The binder covers a surface of short strands and surrounding loops, one of them rich in proline, on a carboxypeptidase regulatory-like domain-containing protein from Planctomycetia. It is a 63-residue minibinder that meets this surface mainly through its third helix. All structures and outcomes here are computed, and none has been checked by experiment.

Target sequence: MLAVGCGPKRDPNLPPTAPASGQVMYNGKPIDHGAVTLHPVGEGNPAVGALDENGKFTLSTYSRGDGAVLGPHKVTIDIPPPLDGIAAGEVLRVPRAYTDPATSPLSVEITADGRNDLQLVVEDP

Starting binder sequence: DKEMYKFLIYLKKKGPKSKSEAEDDKQEYVEEKGKGMSDQEYIKLEAKYTMYFNYIMRLLKNQ

This is the structural model for those sequences.
């Protein structure tokens, strides 16, 4: 297979993005599953990232690893419901406010310098 | 969640294997489901099934 030089394939009309990653803590521990979504206040599409076993995530919006659109975002957390047919320990639930961008207390700013390390803390009311 | 249950069944049919090998199975599932999607929609799909995969792996680790 021959290597052919390729430039970026990104649609030039899309808002600019910057790399972003972080970690989610709840009750003093990383959340070990779920997903984070950043909802831009301005224009653009949401960024998403799945949480690993250490509660860490890397965001993507239009291509893998491209981060989130610049500017302010509201952050939501999605925890999948319990799975039937597998015995589970304590069911993880985050407060409902964190599941809706309109109610979420989590706001972050994404900056162009690409040093977006988002330390997110979920708190019980 | 019907989608996560179908994914669990898929992983079980592939058989027991290492986490990294199961990650390849997850990517295969995403690639098949994501045929014809825009890049943005594919990114959302991949994140969803990565979340499901991480949850399923956590449940199986604790058994």

Each mutant is made from, and compared with, the working design, meaning the best binder so far. Mutations are always in the binder.

Is Asp1Ser + Gln40His deleterious to binding? No, it is predicted to be advantageous, and this mutant becomes the working design. Gln40 touched the target's Asn45. His40 keeps that contact, adds target Pro46 and Tyr62, and hydrogen-bonds to the backbone of Thr61. A ring that can both pack and hydrogen-bond plausibly explains the gain, though Asp1Ser, which loosens contact with target Pro81, may contribute.

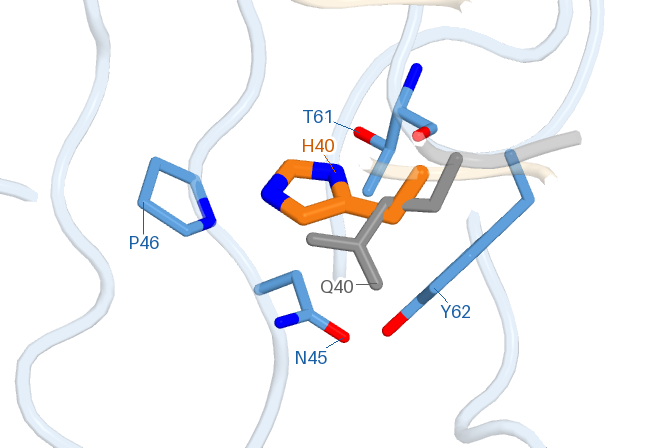
Gln40His beside target Asn45, Pro46, Thr61 and Tyr62, with the old side chain gray, the new one orange and target residues blue. These views use one predicted model apiece and draw its polar contacts as dashes; the text follows the consensus of the predictions, so the two can differ.

Does Ile43Ala + Glu46Ser strengthen, weaken or preserve binding? It weakens it, by the computed estimate. Both positions are on the third helix. Ile43 rested against the target loop from Ser60 to Ser63, which alanine only grazes, and serine gives up Glu46's salt bridge with target Arg64. Either loss could be responsible.

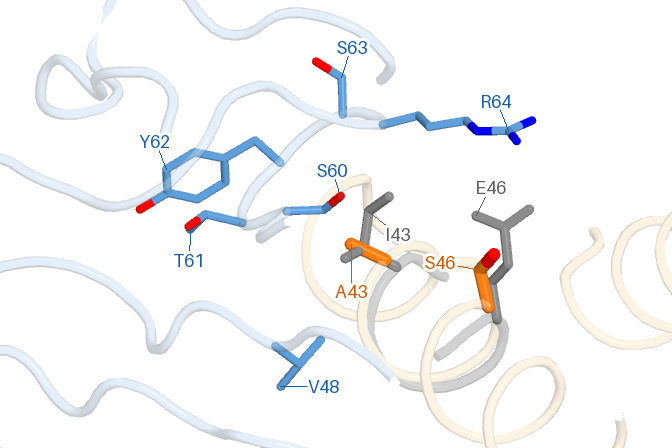
Ile43Ala + Glu46Ser with target Ser60 through Arg64.

What does Ile43Asn + Tyr55Arg do to binding? It is predicted to impair it severely. Asn43 hydrogen-bonds to the target backbone at Ser60 and Thr61, but neighboring His40 loses its own bond to Thr61. Further along the helix, Tyr55 lay against target His33, Pro80 and Pro82, whereas arginine moves to Leu83 and Ala88. New polar bonds seem poor compensation for the original fit.

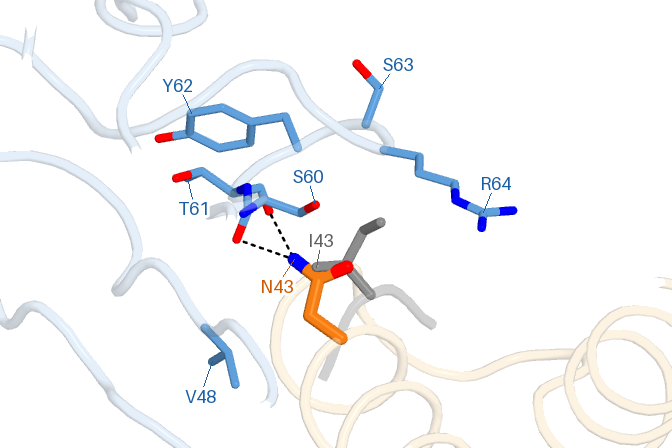
Ile43Asn with target Val48, Ser60 and Thr61.

True or false: would Ile43Asp + Glu46Asp cost the binder some binding? True, a large loss is predicted, and the mutant cannot be placed reliably on the target. Aspartate probably pays a price for shedding water where isoleucine sat, and at 46 it may be too short to reach target Arg64 well.

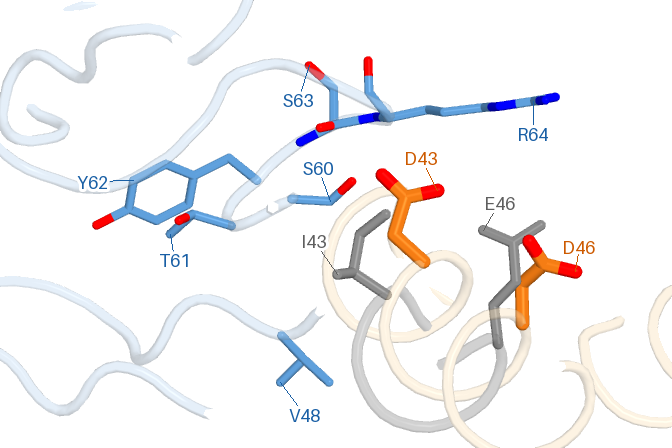
Ile43Asp + Glu46Asp with target Ser60 through Arg64.

Which binds more strongly, His40Met + Ile43Ser + Tyr52Phe + Tyr55His or the working design? The working design, by a wide predicted margin. Met40 loses target Pro46 and the bond to Thr61, although its backbone bonds to Tyr62. Ser43 keeps only target Ser63. Phe52 lets go of target Pro80, while His55 retains it and bonds to the backbone of Pro81 but leaves His33 and Pro82. Packing thins in several places, so no single mutation can be blamed.

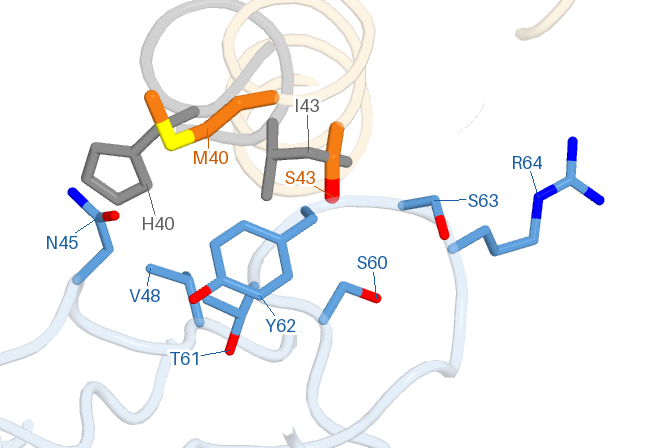
His40Met + Ile43Ser with target Asn45 and Ser60 through Arg64.

Is Ile43Leu + Glu46Arg harmful to binding? Yes, very much so in the prediction. Leucine still lies along the same target loop, trading Thr61 for Arg64. Arg46, however, puts a positive charge beside target Arg64 where a salt bridge used to be. Repulsion is the likelier culprit, though leucine's different branching may also matter.

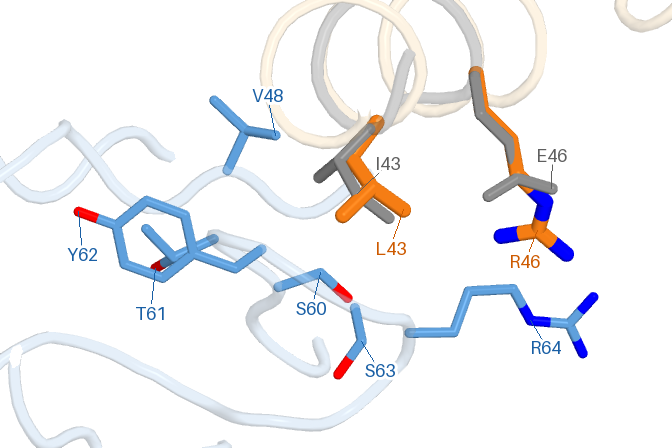
Ile43Leu + Glu46Arg with target Ser60 through Arg64.

What is the best estimate for Met4Phe + Gln27Glu + Asp39Asn + Arg58Glu: stronger, weaker or unchanged binding? Weaker, by this estimate. Near the end of the third helix, Arg58 formed a salt bridge with target Asp32; glutamate instead faces the like charges of target Asp32 and Glu53. On the first helix, Phe4 keeps target Leu83 but loses Pro80. Asn39 remains marginal, and a new salt bridge from Glu27, on the second helix, to target Arg64 does not rescue the set.

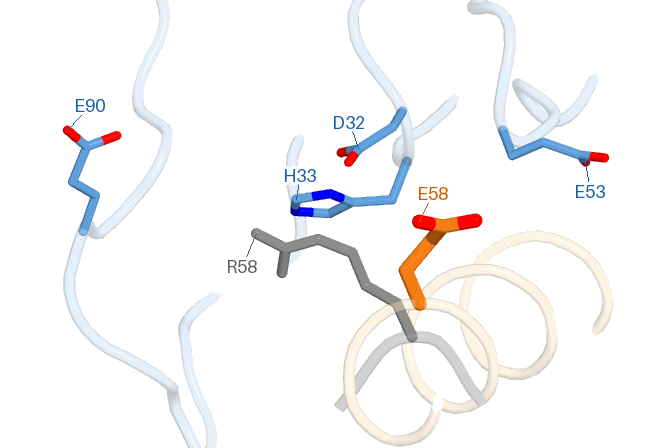
Arg58Glu with target Asp32, His33, Glu53 and Glu90.

How does Leu8Ile + Asp39Glu + Asn54Tyr + Lys61Tyr affect binding? The model has it greatly impaired. Asn54 hydrogen-bonded to the backbone of target Leu51; tyrosine spreads over target Ala50 to Asp52 without that bond. Ile8 sits closer to target Leu83, while Glu39 and Tyr61 contribute little contact. The lost bond is a reasonable suspect, since a covered backbone group needs a polar partner.

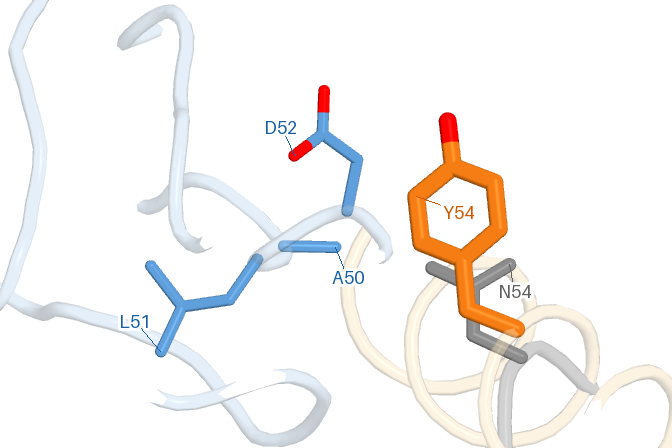
Asn54Tyr with target Ala50, Leu51 and Asp52.

True or false: does His40Ser + Asn54Ile give up some binding? True, binding is expected to fall. Ser40 keeps target Tyr62 but loses Asn45 and Pro46, and Ile54 only brushes its surroundings. The hydrogen bonds to the target backbone at Thr61 and Leu51 both disappear, which likely accounts for the drop.

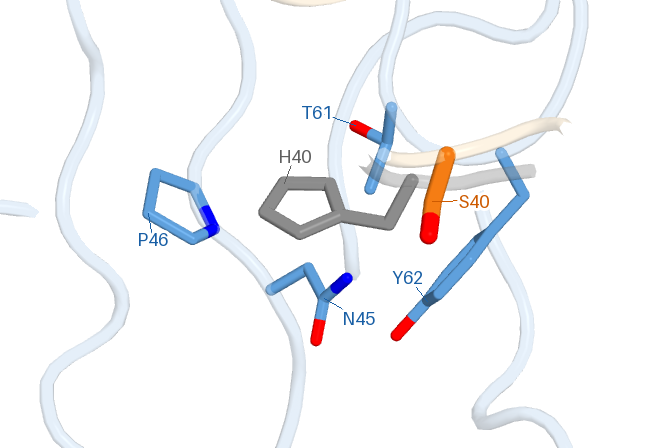
His40Ser with target Asn45, Pro46, Thr61 and Tyr62.

How does Glu46Lys + Arg58Glu rank against the working design? The working design is predicted to bind far more strongly. Lys46 brings a like charge to target Arg64, and Glu58 drifts out of contact with target Asp32. Reversing both charges removes both salt bridges, suggesting that this face of the helix must respect the target's charge pattern.

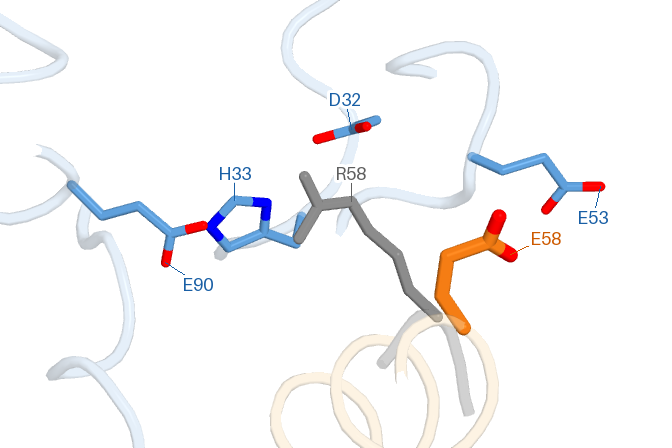
Arg58Glu with target Asp32, His33, Glu53 and Glu90.

Is Ala47Trp + Tyr52Glu deleterious? Yes, heavily so by computation, and no dependable binding arrangement emerges. Ala47 sat against the target strand at Val48, where tryptophan probably has no room. Glutamate at 52 also replaces an aromatic partner for target Pro80 with a charge.

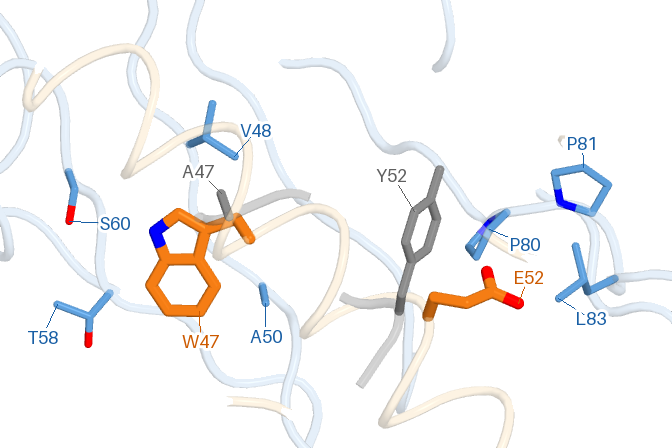
Ala47Trp + Tyr52Glu with target Val48, Ala50, Pro80 and Leu83.

Would Leu8Val + His40Asn + Glu46Val + Met51Phe strengthen, weaken or preserve binding? It weakens it sharply, by this estimate, leaving the binder's position uncertain. Flexible Met51 lay against target Gly34, Ala35 and Pro80, where a rigid ring may fit badly. The mutant also gives up the His40 ring and the Glu46 charge and shortens the peripheral Leu8, so the cause is unresolved.

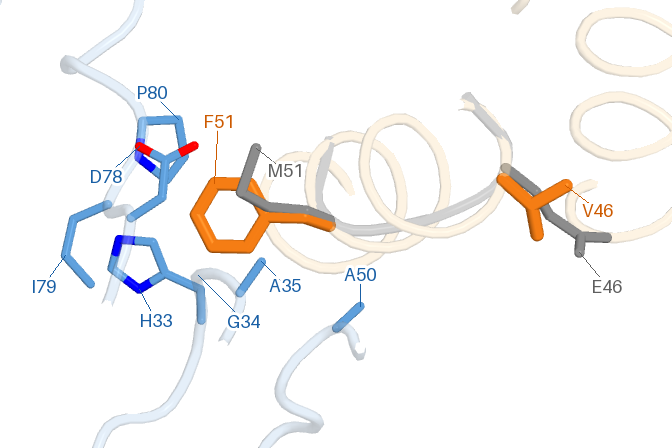
Met51Phe + Glu46Val, overlaid on the working design's pose, with target Gly34, Ala35 and Pro80.

What does Asp39Ser + Ala47Val do to binding? It leaves predicted binding about unchanged, and the working design stays. Valine extends position 47's contact from target Val48 to Gly49 and Ala50, and Ser39 settles against target Tyr62. Meanwhile the binder's Met4 and Tyr55 lose target Pro80, so gains and losses may cancel.

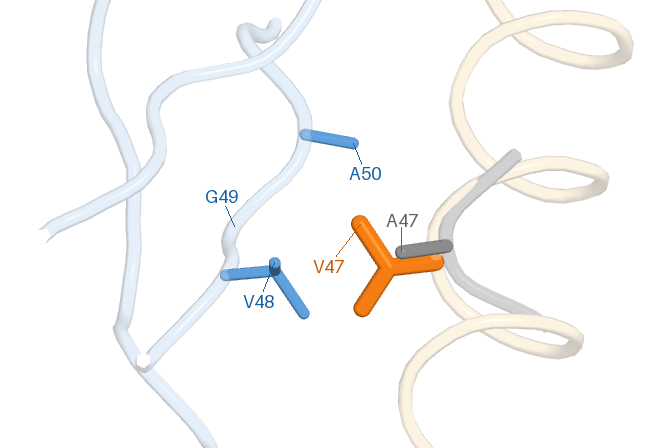
Ala47Val with target Val48, Gly49 and Ala50.

True or false: would Tyr5Gln + Met37Phe + Ala47Thr + Arg58Leu cost binding? False; it gains predicted binding and becomes the working design. On the first helix, Gln5 closes in on target Leu83, which tyrosine only skimmed, and hydrogen-bonds to the backbone of Asp84. Thr47 covers target Val48 through Ala50. Leu58 lies against target Asp32 and His33, so the old salt bridge appears dispensable. Loop position 37 stays clear of the target. Credit belongs to the set, particularly as valine made the same contacts at 47 without a net gain.

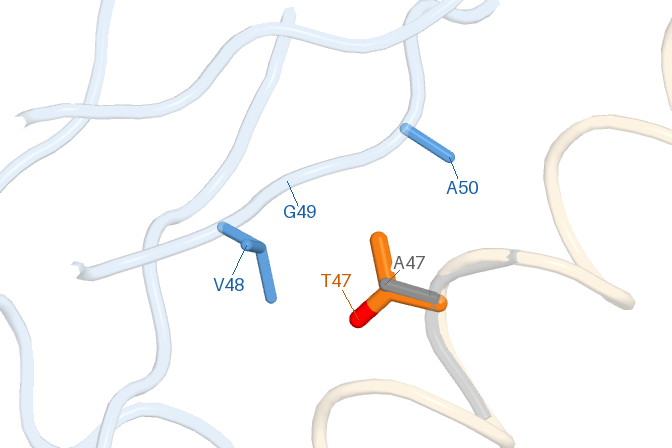
Ala47Thr with target Val48, Gly49 and Ala50.

Which is the stronger binder, Asn54Met + Tyr55Ile or the new working design? The working design, by far, in the prediction; the mutant finds no convincing placement. Methionine cannot reproduce Asn54's bond to the backbone of target Leu51, and isoleucine lacks the flat ring that Tyr55 laid against target His33, Pro80 and Pro82. Both losses probably matter.

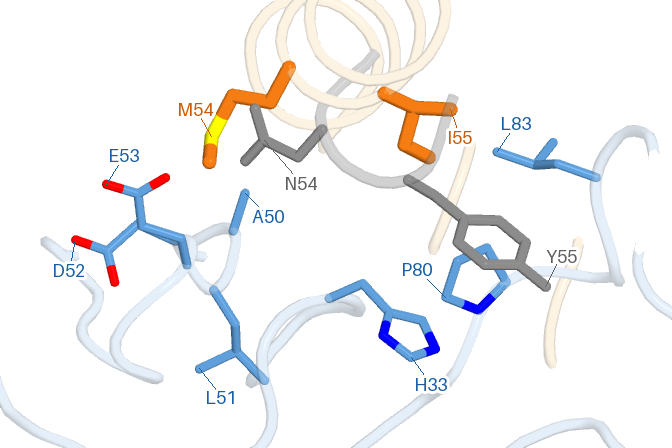
Asn54Met + Tyr55Ile with target His33, Leu51 and Pro80.

Is Thr47Lys + Tyr55Lys detrimental? Yes, the predicted loss is large, with no trustworthy model of the complex. Thr47 faced the target's nonpolar Val48 to Ala50, and Tyr55 its prolines. Neither site offers an obvious partner for lysine's charge, which would be costly to bury.

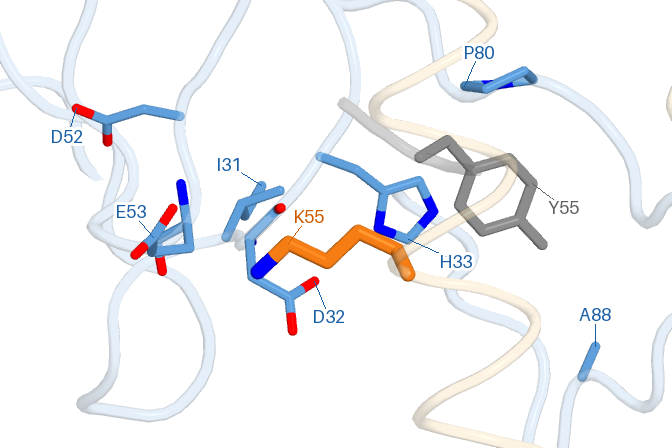
Tyr55Lys, overlaid on the working design's pose, with target Asp32, His33 and Pro80.

Is binding estimated to rise, fall or hold with Met4Phe + Lys19Gly + Met51Glu + Asn54Glu? It falls steeply by this estimate, and the docking is unreliable. Glu51 brings charge to the nonpolar patch of target Gly34, Ala35 and Pro80, and Glu54 lacks the amide that suited the backbone of target Leu51. Phe4 alters a contact with the proline-rich loop, while Gly19, away from the interface, could loosen the second helix.

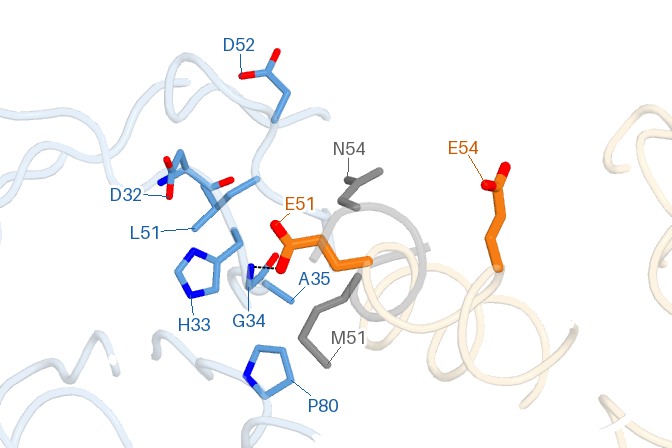
Met51Glu + Asn54Glu with target Gly34, Ala35, Leu51 and Pro80.

What happens to binding with Leu8Met + Lys19Arg + Met51Val + Ile56Lys? It is modelled as impaired. Val51 keeps methionine's partners and adds target Ala50, Lys56 still touches target Leu83, and Arg19 stays off the interface, so these contacts explain little. The first helix may be the problem: Met8 shifts from target Ile86 to Leu83, Met4 loses Pro80 and Leu83, and Gln5 loses its bond to Asp84.

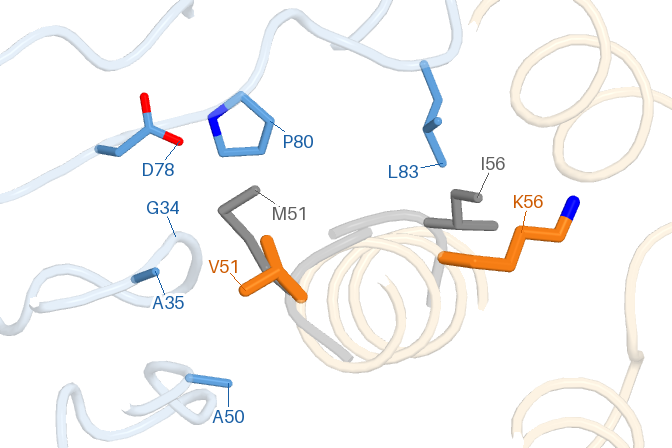
Met51Val + Ile56Lys with target Gly34, Ala35, Pro80 and Leu83.

True or false: does Met4Leu + Glu46Pro + Thr47Glu + Leu59Phe sacrifice binding? True, much of it is predicted to go, and the binder has no well-defined position. Proline removes the salt bridge to target Arg64 and probably disturbs the third helix, while Glu47 presents a charge to target Val48 through Ala50. The mutations at 4 and 59, which touched target Leu83 and Ile86 respectively, cannot be judged separately.

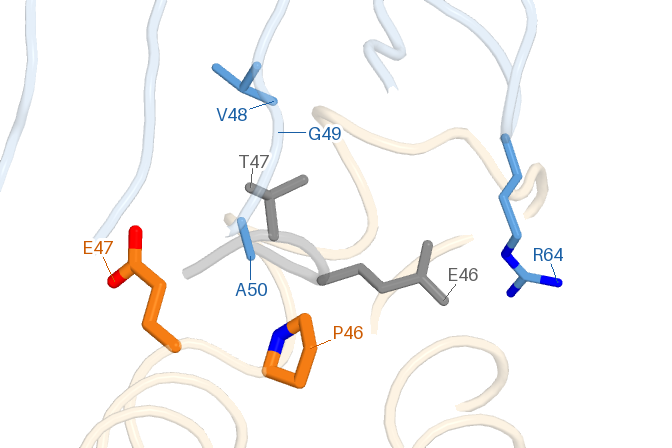
Glu46Pro + Thr47Glu, overlaid on the working design's pose, with target Val48, Gly49, Ala50 and Arg64.

The best design overall carries Asp1Ser + Tyr5Gln + Met37Phe + Gln40His + Ala47Thr + Arg58Leu. It is predicted to bind far better than the starting binder, through a confidently modelled interface.

Final binder sequence: SKEMQKFLIYLKKKGPKSKSEAEDDKQEYVEEKGKGFSDHEYIKLETKYTMYFNYIMLLLKNQ

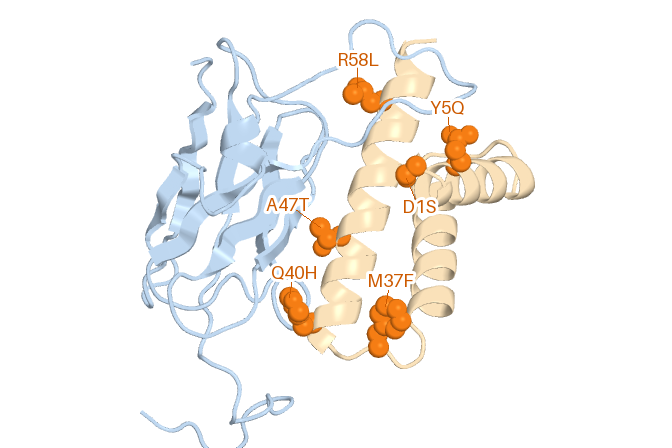
The final complex, with the target pale blue, the binder pale orange and side chains that differ from the start as orange spheres.

For this target, the predictions favor a third helix that pairs close packing with a few well-placed polar groups. Because mutations always came in combination, the preferences at single positions are inferences. The binder's His40 and Ile43 hold the target loop around Thr61, with Glu46 facing Arg64. Position 47 suits a small uncharged residue, such as threonine, over the target strand. Met51 and the aromatic Tyr52 and Tyr55 gather around target Pro80, and Asn54 bonds to the backbone of target Leu51. Position 58 accepts leucine or arginine beside target Asp32. On the first helix, Met4, Gln5 and Leu8 hold the target loop from Pro80 to Ile86.

The predictions disfavor positive charge at binder position 46, negative charge at 58, and bulk or charge at 47. They also argue against small or polar residues at 43, charge at 51, and giving up Asn54 or Tyr55, even where a replacement offers new contacts.